# Fitting a nanobody to a thioredoxin domain

The surface this nanobody covers is made largely of loops, gathered around a cysteine-glycine-histidine-cysteine motif and flanked by charged side chains. It belongs to a thioredoxin domain-containing protein from Hexamitinae.

Target sequence: MLFLALSVQIKELHTGVELKTFLNDNEYVFLKFFMDTCGHCHHLAPRFIDLEDMSPQAKLAEFNCNTDNSVCNEYEVNGVPTLLLFKNGKQIGEYESEYRDPKPMNKWISKTISEQNKTEM

Starting nanobody: QVQLQESGGGLVQAGGSLRLSCAASGSTDLIDAMGWYRQAPGKQRELLASITSGGIIFYADSVKDRFTISRDNAKNTVYLQINSLKPEDTAVYYCNSLVLGPGDRLYNYWGQGTQVTVSS

Predicted starting complex, target first:
């Protein structure tokens, strides 16, 4: 048994290479862009943890724009927090609602994945 | 919209001090945080210090012994006192603000920068 390994913690990504590798290694990634100095981002953090506990259909990760702002510019992240969904390294959606609660985010992730698969068929 | 204007840079001998100022204008009631970054030629811009509208302060480890950020709310101005300056501190110093905008997000606004040159 093992541990269940558990509680998979949200993956914190620090460089563009690390980010691109993670996005390509996982079929679906829901990525939070944030900054240490951002109060709204601090309020989102515990909700992002709650989302992980709901076992969403995408792997959760986060990128701190303070560590490499050029990466955030590459993804056209002008404001934080920004929440993007990727499939196999390609952006397939952005969660734009001001209501960044776990249940709405989880529902949106599932719906977006479902709509993506339908379009690809 | 927020405009930021830095001042207080210049040439100083090693061991000296400078006080940088950043005055904000425009939609200043939407400012959530202000801070200071620096960038030397060929280097990435690095965060030095920030202060939130609620008074919470952050310092980068590299400078926390020598730099002090403060704010005058009435003037919408933040200051960076930079002491015990070393030639390695030579850089353009930028003021930054995080401003509330669309989507309940915070957006960066930057000043044009002020040069600090530390001679040995």
């Amino acid at each position: 048994m093992l541990f269940l390994a558990l509680s998979v913690q949200i993956k914190e990504l620090h460089t563009g290479v690390e980010l691109k590798t993670f996005l390509n290694d996982n079929e679906y990634v829901f990525l939070k862009f944030f900054m240490d100095t951002c109060g709204h981002c601090h309020h989102l953090a515990p909700r992002f943890i709650d989302l992980e506990d709901m076992s969403p259909q995408a792997k959760l990760a986060e990128f701190n724009c303070n560590t490499d702002n050029s990466v955030c510019n590459e993804y056209e992240v002008n404001g934080v927090p920004t929440l993007l969904l990727f499939k196999n390294g390609k952006q397939i959606g952005e969660y734009e609602s001001e209501y960044r609660d776990p249940k709405p985010m989880n529902k949106w992730i599932s719906k977006t994945i479902s709509e993506q698969n339908k379009t690809e068929m | 919209q927020v405009q930021l204007q830095e001042s207080g840079g210049g040439l100083v001998q090693a061991g000296g001090s400078l006080r940088l100022s950043c005055a904000a204008s425009g939609s200043t009631d939407l400012i959530d945080a202000m801070g200071w970054y620096r960038q030397a030629p060929g280097k990435q811009r690095e965060l030095l210090a920030s202060i939130t509208s609620g008074g919470i302060i952050f310092y980068a480890d590299s400078v926390k012994d020598r730099f002090t950020i403060s704010r005058d709310n009435a003037k919408n101005t933040v200051y960076l006192q930079i002491n015990s300056l070393k030639p390695e501190d030579t850089a353009v110093y930028y003021c930054n603000s995080l401003v509330l905008g669309p989507g309940d997000r915070l957006y960066n606004y930057w000043g044009q920068g002020t040069q600090v040159t530390v001679s040995s």

All structures and outcomes here are computed predictions rather than measurements, so real binding may differ. Residues are numbered sequentially along each chain, not by an antibody scheme. Each variant is made from, and compared with, the best design so far, called the template.

## CDR3 and the loops around it

In the binder, Asp32 of CDR1 grazes target Gly39. Asp104 of CDR3 lies against target His40 and Glu98, hydrogen-bonds to His40, and holds Arg100 through a salt bridge and a backbone hydrogen bond. Is a variant with Asp32→Ser and Asp104→Tyr better, worse or tied?

It is predicted to be worse. The nanobody sits differently, with Ser32 hydrogen-bonding to target Thr37 and Asn66, while Tyr104 meets Cys38 and His40 and pairs its backbone with that of Val80. Neither substitution can be blamed alone.

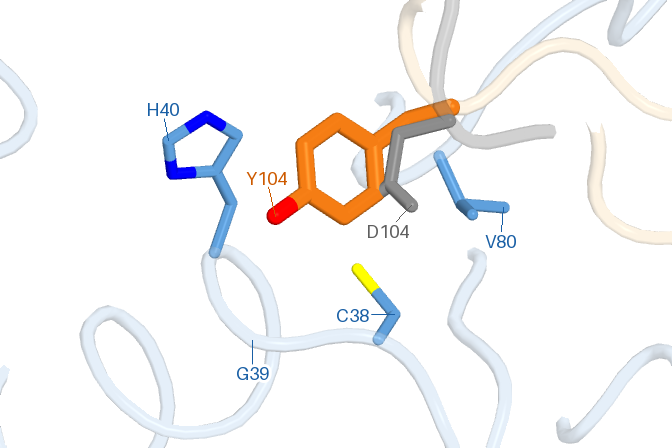
Asp104→Tyr near target Cys38, His40 and Val80, with the old binder laid onto the new pose, the old side chain gray, the new one orange and target residues blue. The close-ups each come from a single predicted structure, whose polar contacts are dashed; the text follows the consensus of the predictions, so the two can differ.

Binder Leu98, in CDR3, rests against target Thr37 and Cys38. What does Leu98→Ser do to binding?

It greatly weakens predicted binding, and no reliable bound arrangement emerges. Small, polar serine probably cannot replace the nonpolar cover that leucine provides.

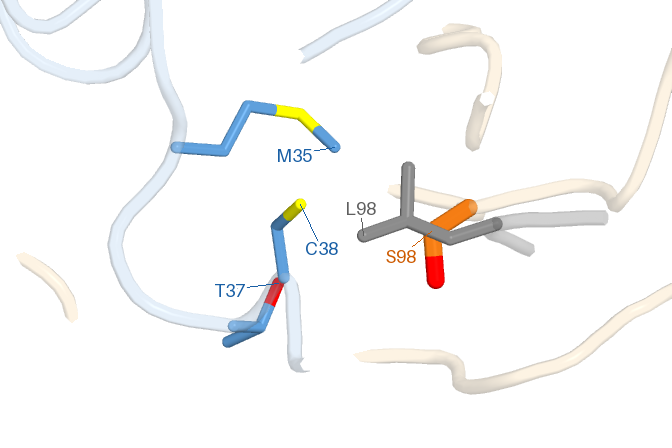
Leu98→Ser beside target Met35, Thr37 and Cys38.

Binder Arg105 lies along target Gly79 and Val80, hydrogen-bonds to the Pro81 backbone and forms a salt bridge with Glu94, despite the like charge of Arg100 nearby. Binder Tyr107 covers target Asn78 and Gly79. Do Arg105→Leu and Tyr107→Arg together help or harm?

They harm predicted binding severely, leaving the nanobody's placement uncertain. Losing arginine's polar bonds, tyrosine's flat ring or both could be responsible.

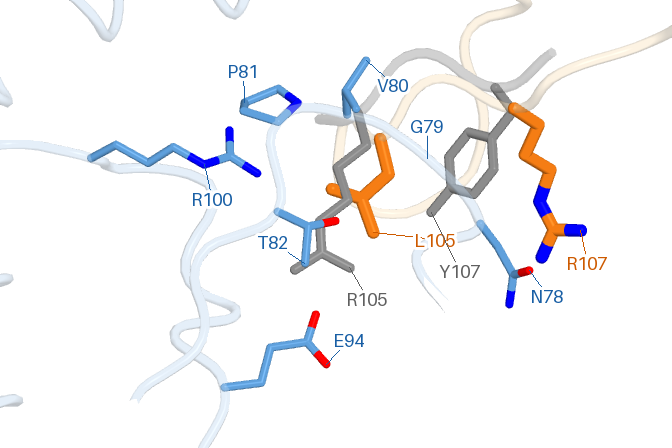
Arg105→Leu and Tyr107→Arg with target Asn78, Gly79, Val80 and Glu94.

Binder Asp104 offers its negative charge to target Arg100 and also touches His40 and Glu98. Can a variant with the neutral Asp104→Asn out-bind the template?

No, it is predicted to fall short. Asparagine keeps the His40 and Glu98 contacts but loses both the salt bridge and the backbone hydrogen bond to Arg100. Letting go of Arg100 altogether may be the cost, so charge need not be the explanation.

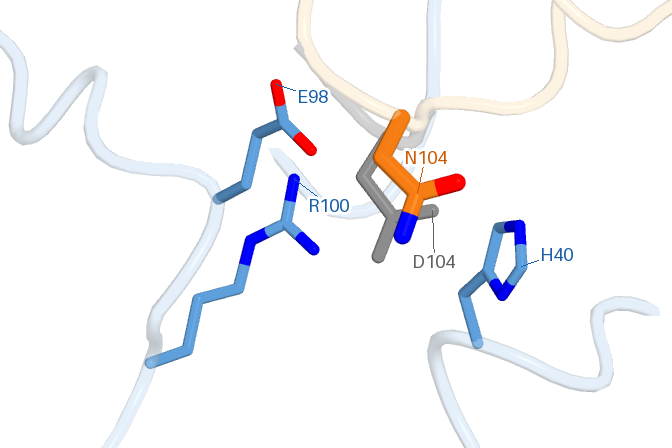
Asp104→Asn among target His40, Glu98 and Arg100.

## CDR2 beside target Thr37

Binder Ser50 only brushes target Thr37. How does Ser50→Ala affect the bound state?

The modelled bound state is stabilised, and this variant becomes the template. Ala50 still only brushes Thr37, but elsewhere binder Gln44 gains a hydrogen bond to target Asp68, and binder Leu47 and Leu98 reach target Asn66 and Met35, respectively. Removing the hydroxyl may let this face settle more closely.

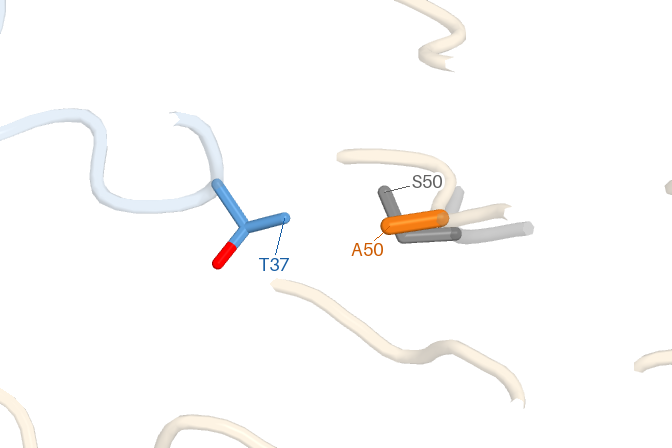
Ser50→Ala next to target Thr37.

## CDR3 along target Val80

Binder Arg105 spans target Gly79, Val80, Pro81 and Glu94. Is the Arg105→Trp variant better, worse or level?

It is predicted to be far worse, with no dependable placement on the target. A rigid, bulky ring presumably cannot reproduce arginine's flexible reach and charged tip.

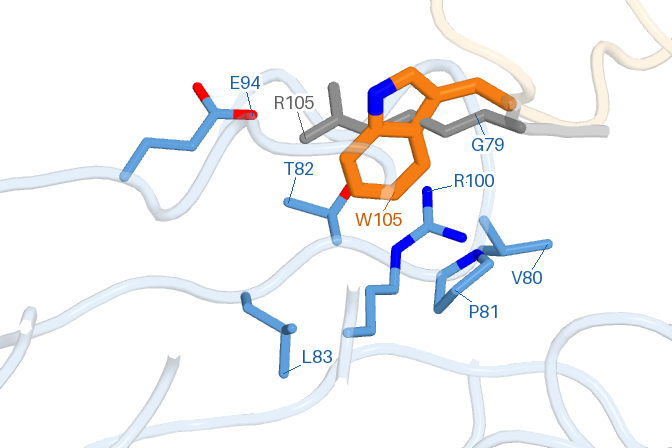
Arg105→Trp, with the variant laid onto the earlier design's pose, near target Val80, Pro81 and Glu94.

Arg105→His puts a smaller, polar ring in place of the same link to target Pro81 and Glu94. What does that do to binding?

Binding is expected to weaken sharply, and again no trustworthy complex forms. Histidine is shorter than arginine and mostly uncharged, so it probably cannot bridge those partners.

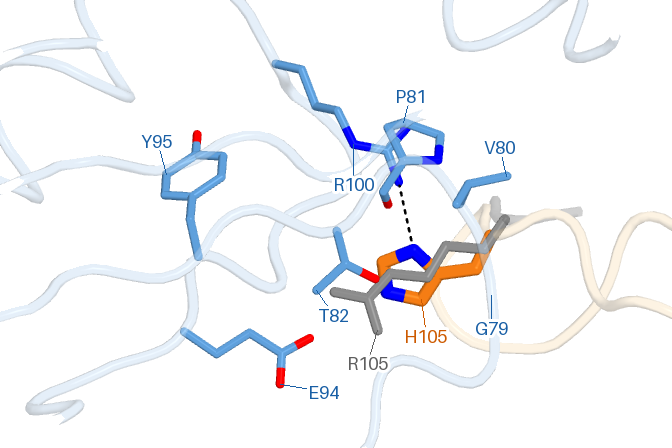
Arg105→His with target Val80, Pro81, Glu94 and Arg100.

Binder Leu106 presses on target Cys38 and shares a backbone-to-backbone hydrogen bond with Val80. Does Leu106→Arg help or harm?

Neither, really: predicted binding is about the same, and the template keeps leucine. Arginine preserves both contacts and adds target His40, perhaps because its hydrocarbon stem can stand in for leucine. Elsewhere, binder Phe58 meets target Thr37, while binder Asp104 gains a backbone hydrogen bond to His40 but loses its salt bridge.

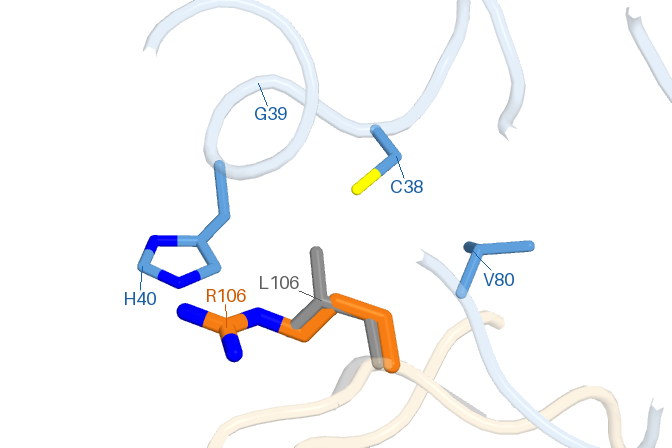
Leu106→Arg beside target Cys38, His40 and Val80.

## Around the target's Met35 loop

Binder Asp32 sits at the fringe, lightly touching target Thr37 and Gly39. Can the Asp32→Asn variant out-bind the template?

No, its computed binding is weaker. Asn32 contacts target Met35 and hydrogen-bonds to Thr37, but the nanobody docks differently. Both variants that replace Asp32 shift in their docking, hinting that new bonds here compete with the original arrangement.

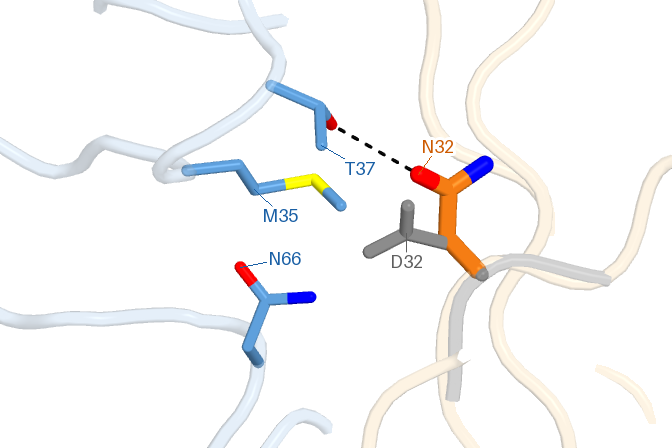
Asp32→Asn, with the old binder laid onto the new pose, near target Met35, Thr37 and Asn66.

In the current template, Asn108 of CDR3 makes only glancing contact with target Met35 and Asn78. What is the impact of Asn108→Ile on the bound state?

It is predicted to be stabilised, and Ile108 joins Ala50 in the template. Isoleucine nestles against target Met35, Asn78 and Val80, and its backbone hydrogen-bonds to that of Asn78. A nonpolar side chain likely suits the methionine and valine better than an amide does. Among other adjustments, binder Gln44 trades target Asp68 for the His14 backbone, and binder Leu106 reaches target His40.

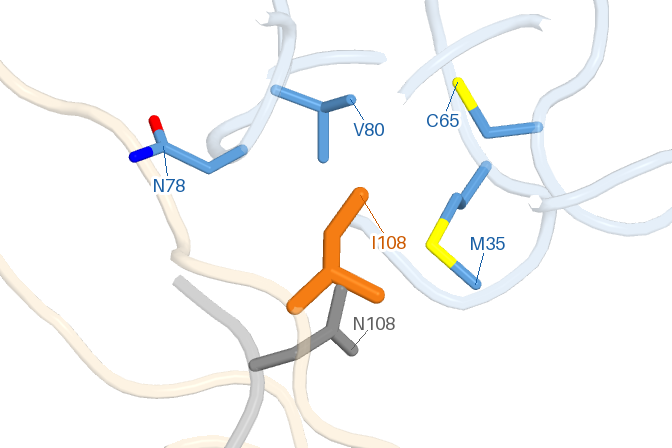
Asn108→Ile among target Met35, Cys65, Asn78 and Val80.

## CDR3 from target Asn78 to Pro81

Binder Arg105 still touches target Val80 and bonds to Pro81 and Glu94. Does Arg105→Pro come out better, worse or even?

Worse, by prediction. Proline contacts only target Gly79, and the neighbouring loop rearranges: binder Gly103 loses its backbone hydrogen bond to target Arg100, and binder Asp104 alters its hold on His40. Lacking both a charge and a backbone NH, proline probably cannot replace arginine's polar links.

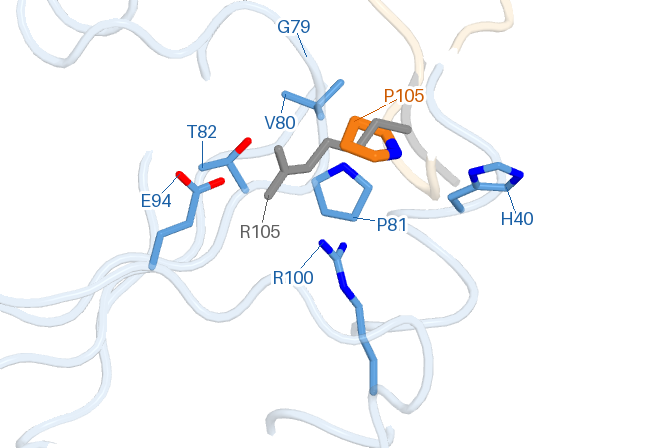
Arg105→Pro with target Gly79, Val80, Pro81 and Glu94.

Binder Leu106 now lies against target Cys38 and His40 while pairing backbones with Val80. What does a swap to its isomer, Leu106→Ile, do to binding?

It weakens predicted binding greatly. Isoleucine makes the same contacts, so they do not explain the result. Branching closer to the backbone might strain the fit, but that is conjecture.

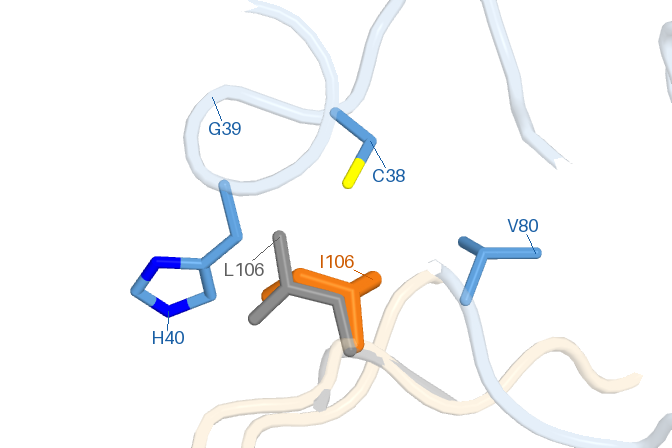
Leu106→Ile beside target Cys38, His40 and Val80.

Binder Tyr107 lies over target Asn78 and Gly79. Is Tyr107→Asp a help or a harm?

It harms modelled binding. Aspartate scarcely reaches either residue, and binder Asp104 loses its hydrogen bond to target His40 and its salt bridge with Arg100. A broad ring over the exposed backbone at Gly79 may help steady the whole of CDR3.

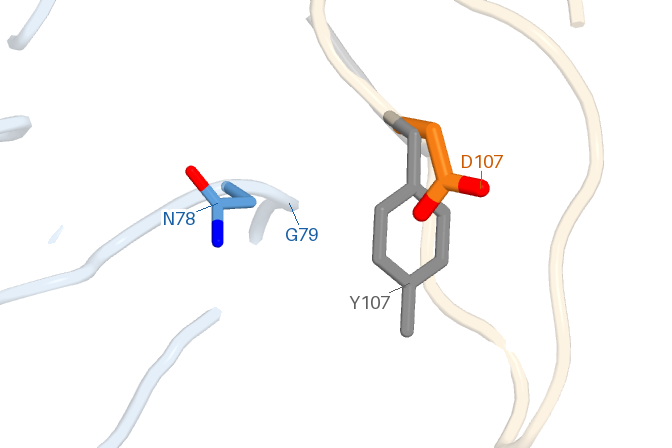
Tyr107→Asp next to target Asn78 and Gly79.

## Target Thr37 and the charged flank

Binder Ala33, in CDR1, just skims target Thr37, while binder Asp104 engages target His40, Glu98 and Arg100. Can a variant with Ala33→Asn and Asp104→Lys out-bind the template?

Yes, it is predicted to, and both substitutions are carried forward. Asn33 hydrogen-bonds to the Thr37 backbone. Lys104 gives up the salt bridge and the His40 hydrogen bond, yet still lies against His40 and Glu98. Unlike the earlier Asn104, it keeps the backbone hydrogen bond to Arg100, which may matter more than charge. How much each substitution contributes is unresolved.

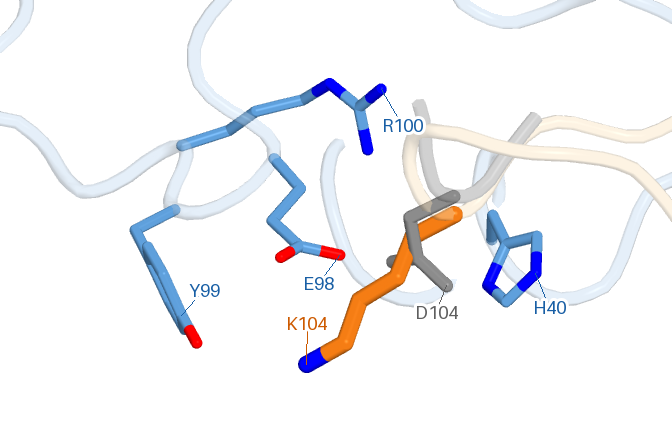
Asp104→Lys among target His40, Glu98, Tyr99 and Arg100.

Binder Asn33 now holds the backbone of target Thr37. How does the bound state respond to Asn33→Gly?

The computed bound state is destabilised. Glycine makes no lasting contact with the target, which suggests that asparagine's hydrogen bond is useful, although added loop flexibility could also play a part.

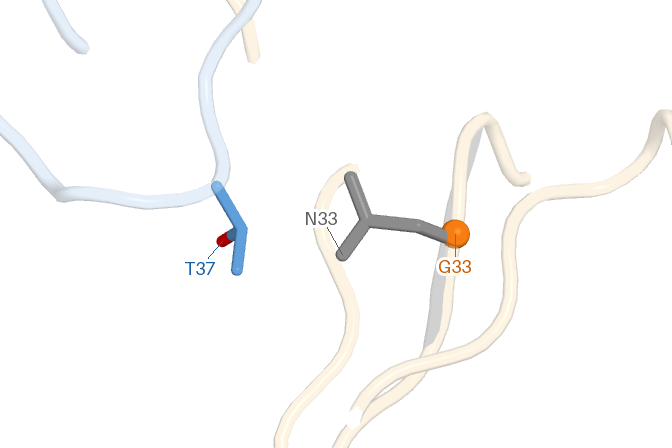
Asn33→Gly next to target Thr37.

Binder Arg105 retains its contacts with target Val80, Pro81 and Glu94. Is the Arg105→Ser variant better, worse or tied?

It is predicted to be worse. Serine only grazes target His40, Val80, Pro81 and Arg100, and binder Tyr107 loses its seat on Asn78 and Gly79. Any relief from repulsion by Arg100 apparently fails to repay the lost bonds.

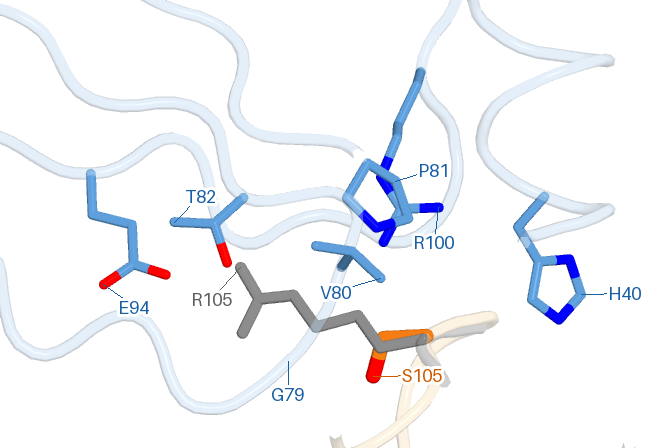
Arg105→Ser with target His40, Val80, Pro81, Glu94 and Arg100.

## The whole interface

The best design carries Ala33→Asn, Ser50→Ala, Asp104→Lys and Asn108→Ile. Its interface is modelled with confidence, and it is predicted to bind far better than the starting nanobody.

Its sequence: QVQLQESGGGLVQAGGSLRLSCAASGSTDLIDNMGWYRQAPGKQRELLAAITSGGIIFYADSVKDRFTISRDNAKNTVYLQINSLKPEDTAVYYCNSLVLGPGKRLYIYWGQGTQVTVSS

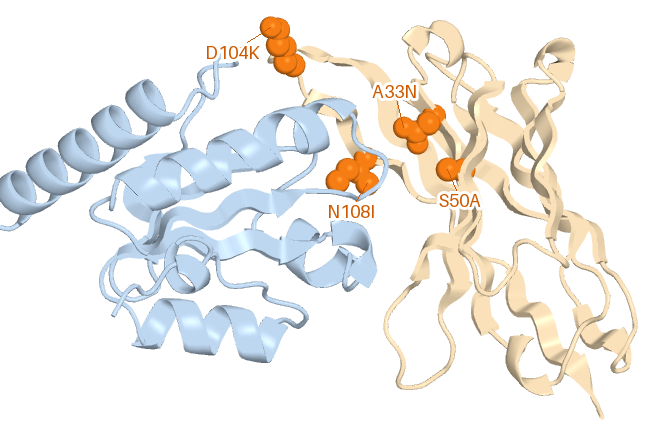
The final complex, with the target pale blue, the binder pale orange and side chains that differ from the start as orange spheres.

The predictions favor a CDR3 whose backbone hydrogen-bonds to target Asn78 and Val80, supported by well-fitted nonpolar side chains. On the binder, that means Leu98 over target Met35, Thr37 and Cys38, Leu106 against Cys38 and His40, Tyr107 across Asn78 and Gly79, and Ile108 against Met35 and Val80. Binder position 105 calls for arginine, whose length and charge let it reach target Pro81 and Glu94; every replacement tried fares worse.

Around this core, the predictions favor a hydrogen-bonding asparagine at binder position 33, alanine over serine at 50, and a residue at 104 that preserves the backbone bond to target Arg100. The binder's framework adds hydrogen bonds from Tyr37, Gln44 and Trp110 to target Asn66, His14 and Asn69, respectively. The changes to avoid appear to be small polar side chains at 98 or 107, isoleucine at 106, glycine at 33, and substitutions at 32 that shift how the nanobody docks.